Designing a nanobody against a bacterial OsmC family protein

The surface this nanobody covers on its target, a bacterial OsmC family protein, is made of strands, neighbouring loops and a short stretch of helix.

Target sequence: MKVNIKWMGKMLFKSEGDRNRYTLMDTVQEVGGQDSSLTPKEMILSGLGGCTGMDTISILKKMKNIPEKFEIEVKAETEEEFPKEFKSFKIIYKFWGKDLDKKKVEKAVNLSQDKYCGVSETLKKGAELNYEIIINDE

Starting nanobody: QVQLVESGGGLVQAEGSLRLSCLVSGDDFSKHRYGWYRQAPGKQREFVARINKAGYTRYADSVRGRFTISKDNSKKTLYLQMGSLQPEDTAVYYCRLSSFNDYWGQGTQVTVSS

Computed backbone of the complex, before any changes:
């Protein structure tokens, strides 16, 4: 897999993949950005949440246990001293659905984290990674 | 409860060496990030060294090349090998377990005489 990263001026960067798809990265005004897109560190959080989210939905589809609504929050903390690398990640899976089987939901998330999510496996070599599952009835 | 106990501090002559140890209990030692910090009288606590789960290390510029952080997962112990000690290294040294919460030891005094 490959992406090309192009400087677009100031702190704006464009990331292009092989399938004619792209995203933008910027930073906050305090460090010379325009706050116009996610930061590079936020893109790492987005990649983590997206990877495990896709695993989880794929597994739940095979279990015939698809939620009505599904959201993931990814939080992270960094060291205070440069290079301010990540020290921890927390993934919060949020599910909504009337007839969700709680054990199937938990199994799907655990399978993603224990077996399928390569992004989680890579990141947890350098930082702590925890997760929690919230299942709502409404 | 996580507990961190430093040892190995003391009085040493300039250019001497000391090895600090930090025994960690009540925790899965190999899965955490660790560091050493120090606080001289009247100063703010400052970063000395840190080590991640995979063994990758970072150092403050003031100690780079003189100090070495390491860990032994089987002994649940974090180390700081301090060489070429100077009077400016005089401080209370603390070990830190860094996770979603920070845990600190009580500290061990290092005094470097000229």
């Amino acid at each position: 897999m490959k992406v090309n990263i192009k400087w677009m001026g100031k702190m704006l960067f464009k990331s292009e993949g092989d399938r004619n798809r792209y995203t933008l990265m910027d930073t906050v005004q305090e460090v010379g950005g325009q706050d116009s897109s996610l930061t590079p560190k936020e893109m790492i959080l987005s990649g983590l949440g997206g990877c495990t989210g896709m695993d989880t939905i794929s597994i739940l589809k095979k279990m015939k246990n698809i939620p009505e609504k599904f959201e993931i929050e990814v939080k992270a903390e960094t060291e205070e001293e440069f290079p301010k690398e990540f020290k921890s990640f927390k993934i919060i899976y949020k599910f909504w659905g009337k007839d969700l089987d709680k054990k199937k939901v938990e199994k799907a998330v655990n399978l993603s984290q224990d077996k399928y999510c390569g992004v989680s496996e890579t990141l947890k070599k350098g930082a702590e990674l925890n997760y929690e599952i919230i299942i709502n009835d409404e | 409860q996580v507990q961190l106990v430093e040892s190995g501090g003391g009085l040493v002559q300039a250019e001497g060496s000391l090895r600090l140890s930090c025994l960690v209990s009540g925790d899965d030692f190999s899965k955490h990030r660790y560091g050493w910090y120090r606080q001289a009288p009247g100063k703010q606590r400052e970063f000395v060294a840190r080590i991640n789960k995979a063994g990758y290390t970072r150092y403050a510029d003031s100690v780079r090349g003189r100090f070495t952080i390491s860990k032994d997962n089987s002994k649940k112990t974090l180390y700081l090998q301090m060489g070429s000690l100077q009077p400016e290294d005089t401080a209370v040294y603390y070990c830190r377990l860094s996770s979603f919460n920070d845990y600190w030891g009580q500290g061990t005094q290092v005094t470097v005489s000229s």

All structures and outcomes here are computed, and none has been measured. Residues are numbered sequentially along each chain, without an antibody numbering scheme. Each round makes substitutions in the parent sequence, meaning the best nanobody so far.

1. Q: What does Ser99Arg+Asp102Glu do in the binder's CDR3 loop? A: It ranks worse and is dropped. Both side chains grow and a positive charge is added, but neither the start nor the variant is placed reliably on the target, so contacts cannot explain the result.

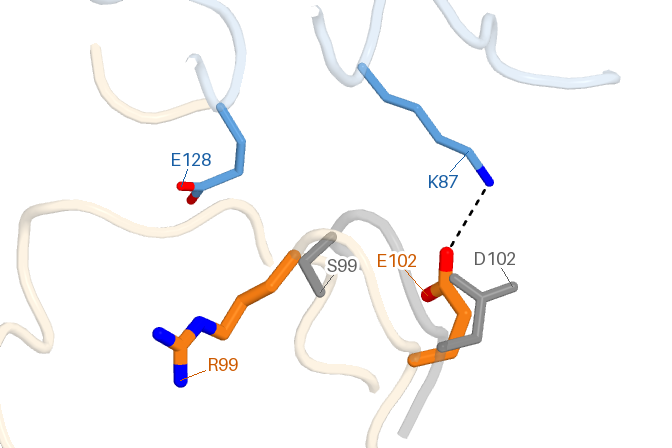
Ser99Arg+Asp102Glu is shown with old side chains in gray, new ones in orange, and target Lys87 and Glu128 in blue. These views use one predicted model apiece and draw its polar contacts as dashes; the text follows the consensus of the predictions, so the two can differ.

2. Q: How does Arg33Tyr fare in CDR1? A: The variant is expected to be a weaker binder, so Arg33 stays. An aromatic ring replaces a positive charge, though the binding geometry is too uncertain to show what is lost.

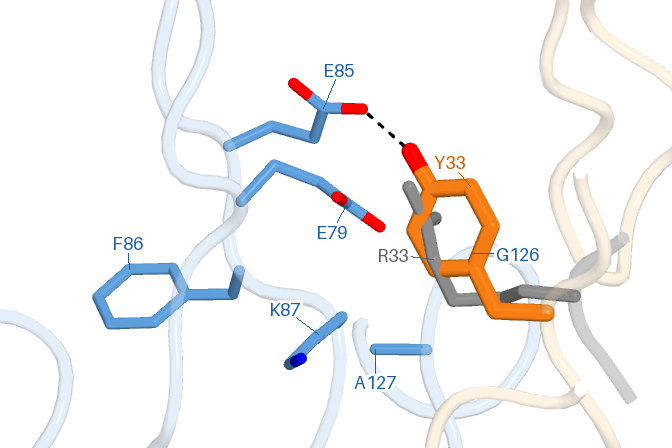
Arg33Tyr is shown near target Glu79, Glu85 and Gly126.

3. Q: What follows from Asn52Tyr in CDR2? A: The ranking is about the same, and the substitution is not kept. The variant does take up a defined position, with Tyr52 lying against target Glu85 and hydrogen bonding to it. A plausible contact need not make a better design.

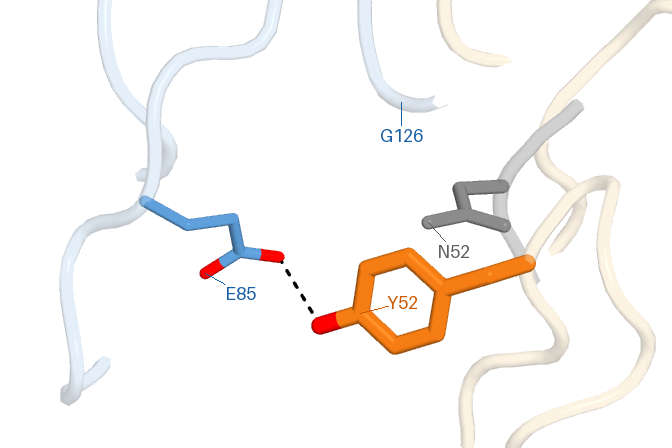
Asn52Tyr is shown beside target Glu85 and Gly126.

4. Q: What about Arg50Phe+Phe100Ile, in CDR2 and CDR3? A: This pair ranks worse, leaving the start as the parent sequence. One position loses its charge and the other its ring. With no dependable model of the complex, neither can be singled out.

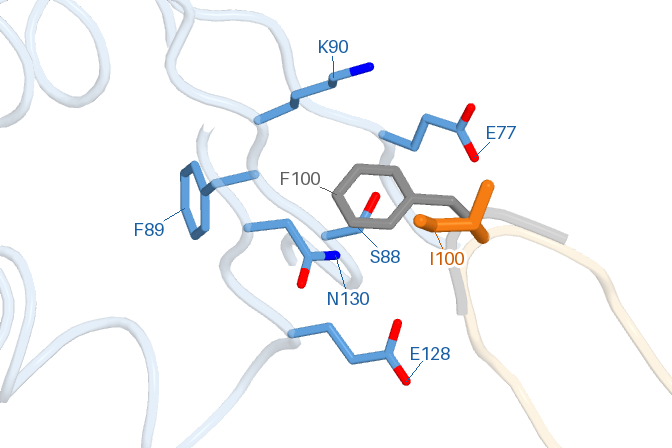
Phe100Ile is shown near target Glu77, Ser88 and Lys90.

5. Q: How does Ala54Ile+Phe100Trp fare in those same loops? A: It ranks better and becomes the parent sequence. The previously uncertain complex is now well defined, with Ile54 resting against target Lys125. Trp100 lies across target strand residues Lys75, Ala76, Glu77, Ser88 and Lys90, while its backbone hydrogen bonds to target Glu128. Long charged side chains have nonpolar stems, which probably suit these larger hydrophobic groups, but the two substitutions cannot be credited separately.

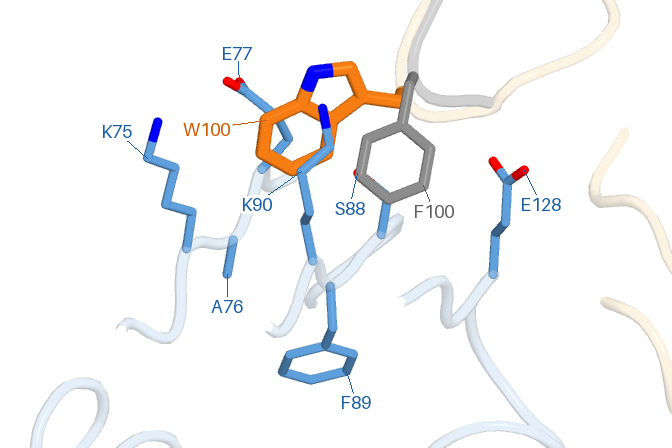
Phe100Trp is shown with target Lys75, Ala76, Glu77, Ser88 and Lys90.

6. Q: What happens with Arg58Ala in CDR2? A: A much weaker binder is expected, and Arg58 is retained. The arginine leans on target Pro83, and with alanine the nanobody has no reliable placement. A methyl group is probably too short to reach that target loop.

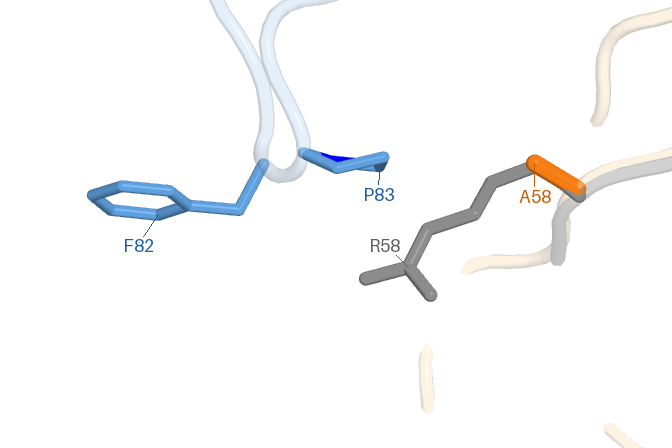
Arg58Ala is shown beside target Phe82 and Pro83.

7. Q: What does Arg96Trp+Trp100Ser do in CDR3? A: It ranks far worse and is discarded. In the parent sequence, Arg96 forms a salt bridge with target Glu79 and Trp100 covers the target strands. The variant gives up both that charge and that ring, and its position becomes uncertain. Either loss could be responsible.

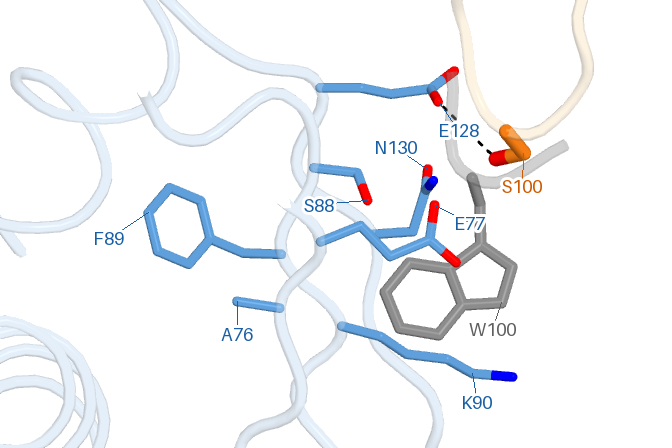
Trp100Ser is shown near target Glu77, Ser88 and Lys90.

8. Q: How does Lys53Gln in CDR2 compare? A: It is expected to be a much stronger binder and is carried forward. Lys53 touches target Lys124 and Lys125 and hydrogen bonds to the backbone of the former. Gln53 instead lies along target Lys125, Gly126 and Ala127, bonding to the Ala127 backbone. A neutral amide plausibly relieves repulsion at this positive helix end. Elsewhere, binder Arg33 gains contact with target Gly126, and binder Ser99 gains hydrogen bonds to target Lys87 and Glu128.

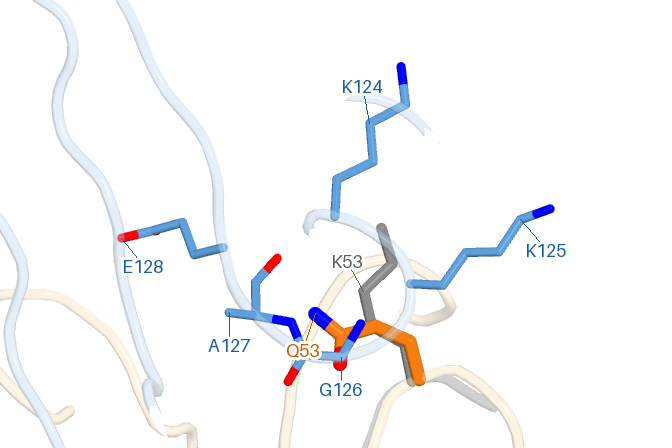
Lys53Gln is shown with target Lys124, Lys125, Gly126 and Ala127.

9. Q: What comes of Arg96Lys in CDR3? A: The ranking is essentially unchanged, so the parent sequence stands. Either side chain makes the salt bridge to target Glu79, which may explain the tie. Lys96 is no longer close to the like-charged target Lys87, and binder Tyr37 gains contact with target Glu81, but binder Arg33 loses its packing against Glu79.

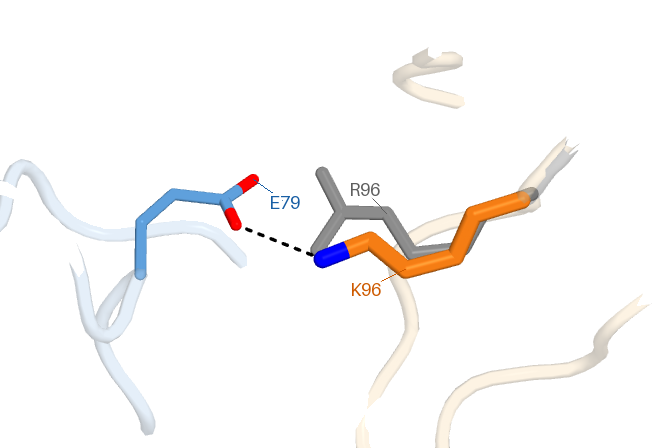
Arg96Lys is shown beside target Glu79.

10. Q: And Ser98Thr, also in CDR3? A: It ranks far worse, and serine stays. Ser98 hydrogen bonds to target Glu79, whereas the variant cannot be placed with confidence. Threonine keeps the hydroxyl, so its added methyl group may crowd a tight spot.

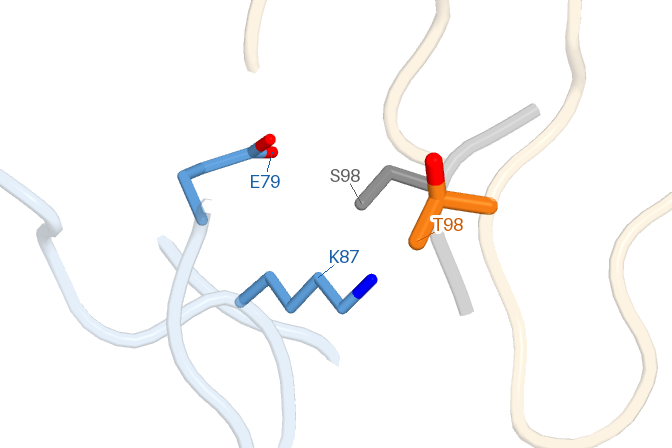
Ser98Thr is shown with target Glu79 and Lys87.

11. Q: What is the effect of Arg33Phe+Arg96Thr, in CDR1 and CDR3? A: The pair is expected to give a much weaker binder and is dropped. Arg33 forms salt bridges with target Glu79 and Glu85 and bonds to the backbone of target Gly126, while Arg96 also pairs with Glu79. No clear binding position survives, perhaps because neutral replacements leave these acids without their partners.

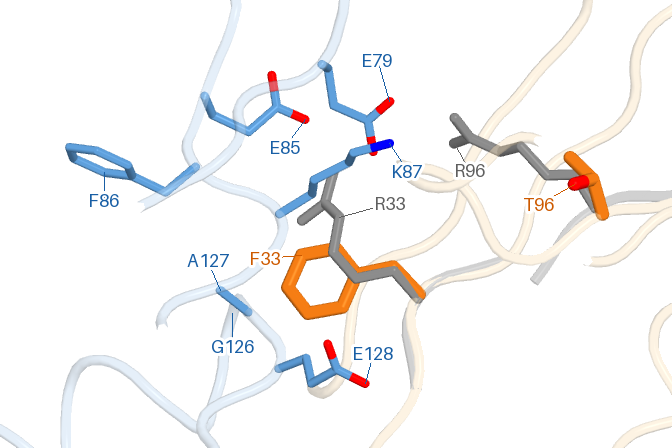
Arg33Phe+Arg96Thr is overlaid on the parent's pose, near target Glu79, Glu85 and Lys87.

12. Q: Where does His32Lys+Ala54's earlier replacement changed again, Ile54Tyr, leave CDR1 and CDR2? A: The design ranks far worse and is set aside. Neither residue at binder position 32 touches the target steadily, and Tyr54 meets target Lys125 as Ile54 does. The losses appear next door: binder Arg33 stops packing against target Glu79 and Gly126, and binder Gln53 against target Ala127. Either substitution may be disturbing its neighbours.

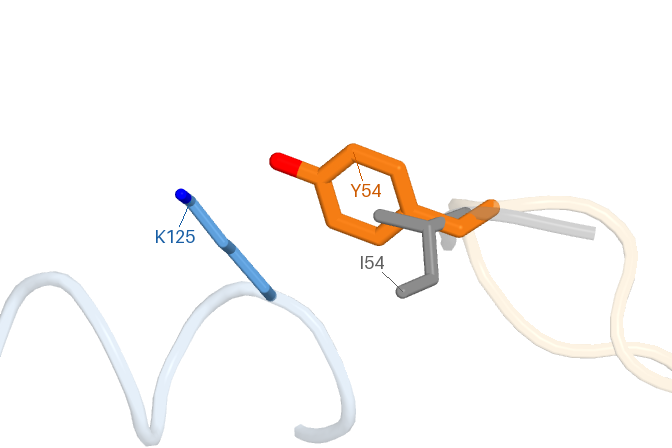
Ile54Tyr is shown beside target Lys125.

13. Q: How does Arg50Asn+Arg96Lys fare, in CDR2 and CDR3? A: It ranks better, and both substitutions enter the parent sequence. Arg50's salt bridges to target Glu81 and Glu85 give way to a hydrogen bond from Asn50 to Glu85, while Lys96 keeps the bridge to target Glu79. Binder His32 and Tyr37 gain contact with target Glu128 and Glu81, respectively, and binder Arg33 trades some packing for a bond to the backbone of target Phe86. Since Arg96Lys alone makes no difference in round 9, the gain probably comes from Asn50 or the combination, perhaps by easing crowding among positive side chains.

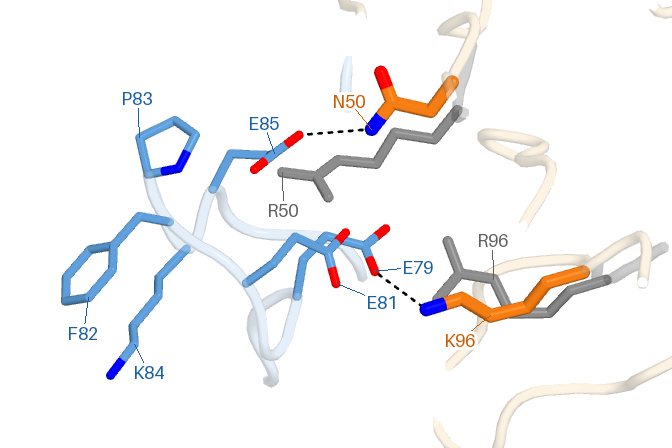
Arg50Asn+Arg96Lys is shown with target Glu79, Glu81 and Glu85.

14. Q: What does Arg33Tyr+Arg58Pro do in CDR1 and CDR2? A: A much weaker binder is predicted, so neither is kept. Arg33 pairs with target Glu79 and Glu85, and Arg58 now pairs with target Glu81 and Glu85. The variant lacks a trustworthy placement, plausibly because those charges are gone, though proline may also distort the binder's backbone.

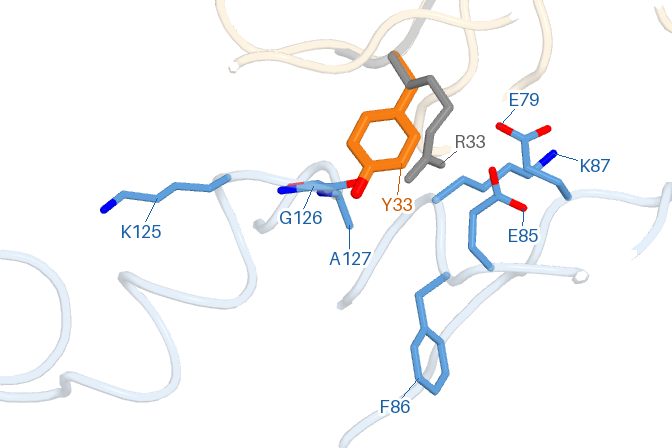
Arg33Tyr is overlaid on the parent's pose, near target Glu79, Glu85 and Phe86.

15. Q: What about Arg33Leu+Trp100Ile, in CDR1 and CDR3? A: This ranks far worse, and the parent sequence stands. Leucine cannot reproduce Arg33's salt bridges or its bonds to the target backbone, and isoleucine offers the target strands less surface than Trp100. Either could explain why the complex becomes ill defined.

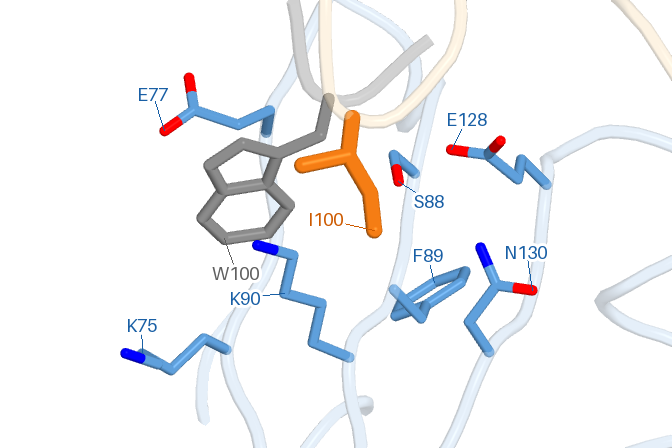
Trp100Ile is overlaid on the parent's pose, near target Lys75, Glu77 and Lys90.

16. Q: How does Trp100Gln in CDR3 compare? A: It ranks worse, so Trp100 stays. Gln100 keeps the backbone hydrogen bond to target Glu128 but loses the ring's packing across the strands. Binder His32 also loses contact with Glu128, and binder Arg33 exchanges its bond to target Phe86 for contact with target Lys87. This lone substitution suggests that the broad ring itself matters.

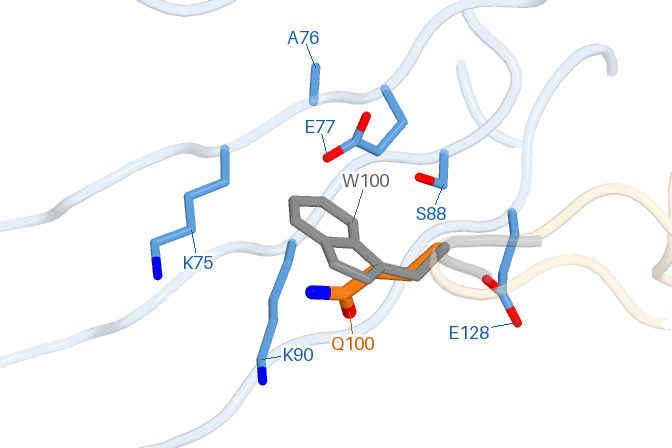
Trp100Gln is shown with target Lys75, Glu77, Lys90 and Glu128.

The best design is that of round 13, which carries Arg50Asn+Lys53Gln+Ala54Ile+Arg96Lys+Phe100Trp. It ranks far better than the start, and its interface is predicted with confidence.

Final nanobody: QVQLVESGGGLVQAEGSLRLSCLVSGDDFSKHRYGWYRQAPGKQREFVANINQIGYTRYADSVRGRFTISKDNSKKTLYLQMGSLQPEDTAVYYCKLSSWNDYWGQGTQVTVSS

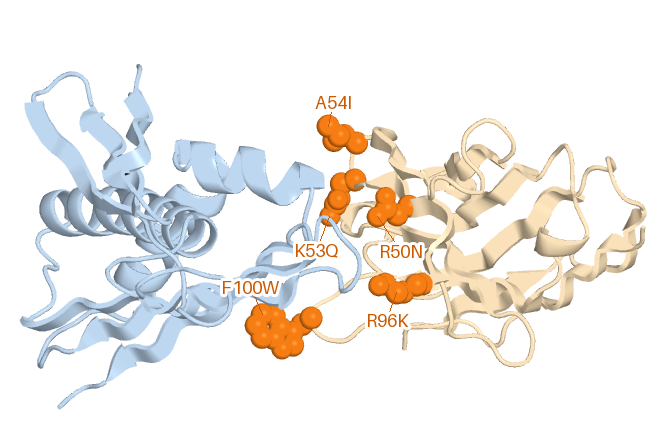
The whole final complex is shown with the target in pale blue, the binder in pale orange, and side chains that differ from the start as orange spheres.

For this target, the predictions favor well-placed positive charges facing its acidic loop of Glu79, Glu81 and Glu85: arginine at binder positions 33 and 58, and lysine or arginine at 96. More charge is not always better, since neutral Asn50 is preferred alongside Lys96. They also favor a small serine at binder position 98, a neutral amide at 53 beside the target's lysine-rich helix end, and a broad tryptophan at 100 over its strands. Binder Ile54 against target Lys125 and binder Asp102 paired with target Lys87 fit the model, though neither is tested alone. The changes to avoid are stripping the charge from binder position 33 or 58, adding a branch at 98, putting lysine at 53, and giving up the ring at 100.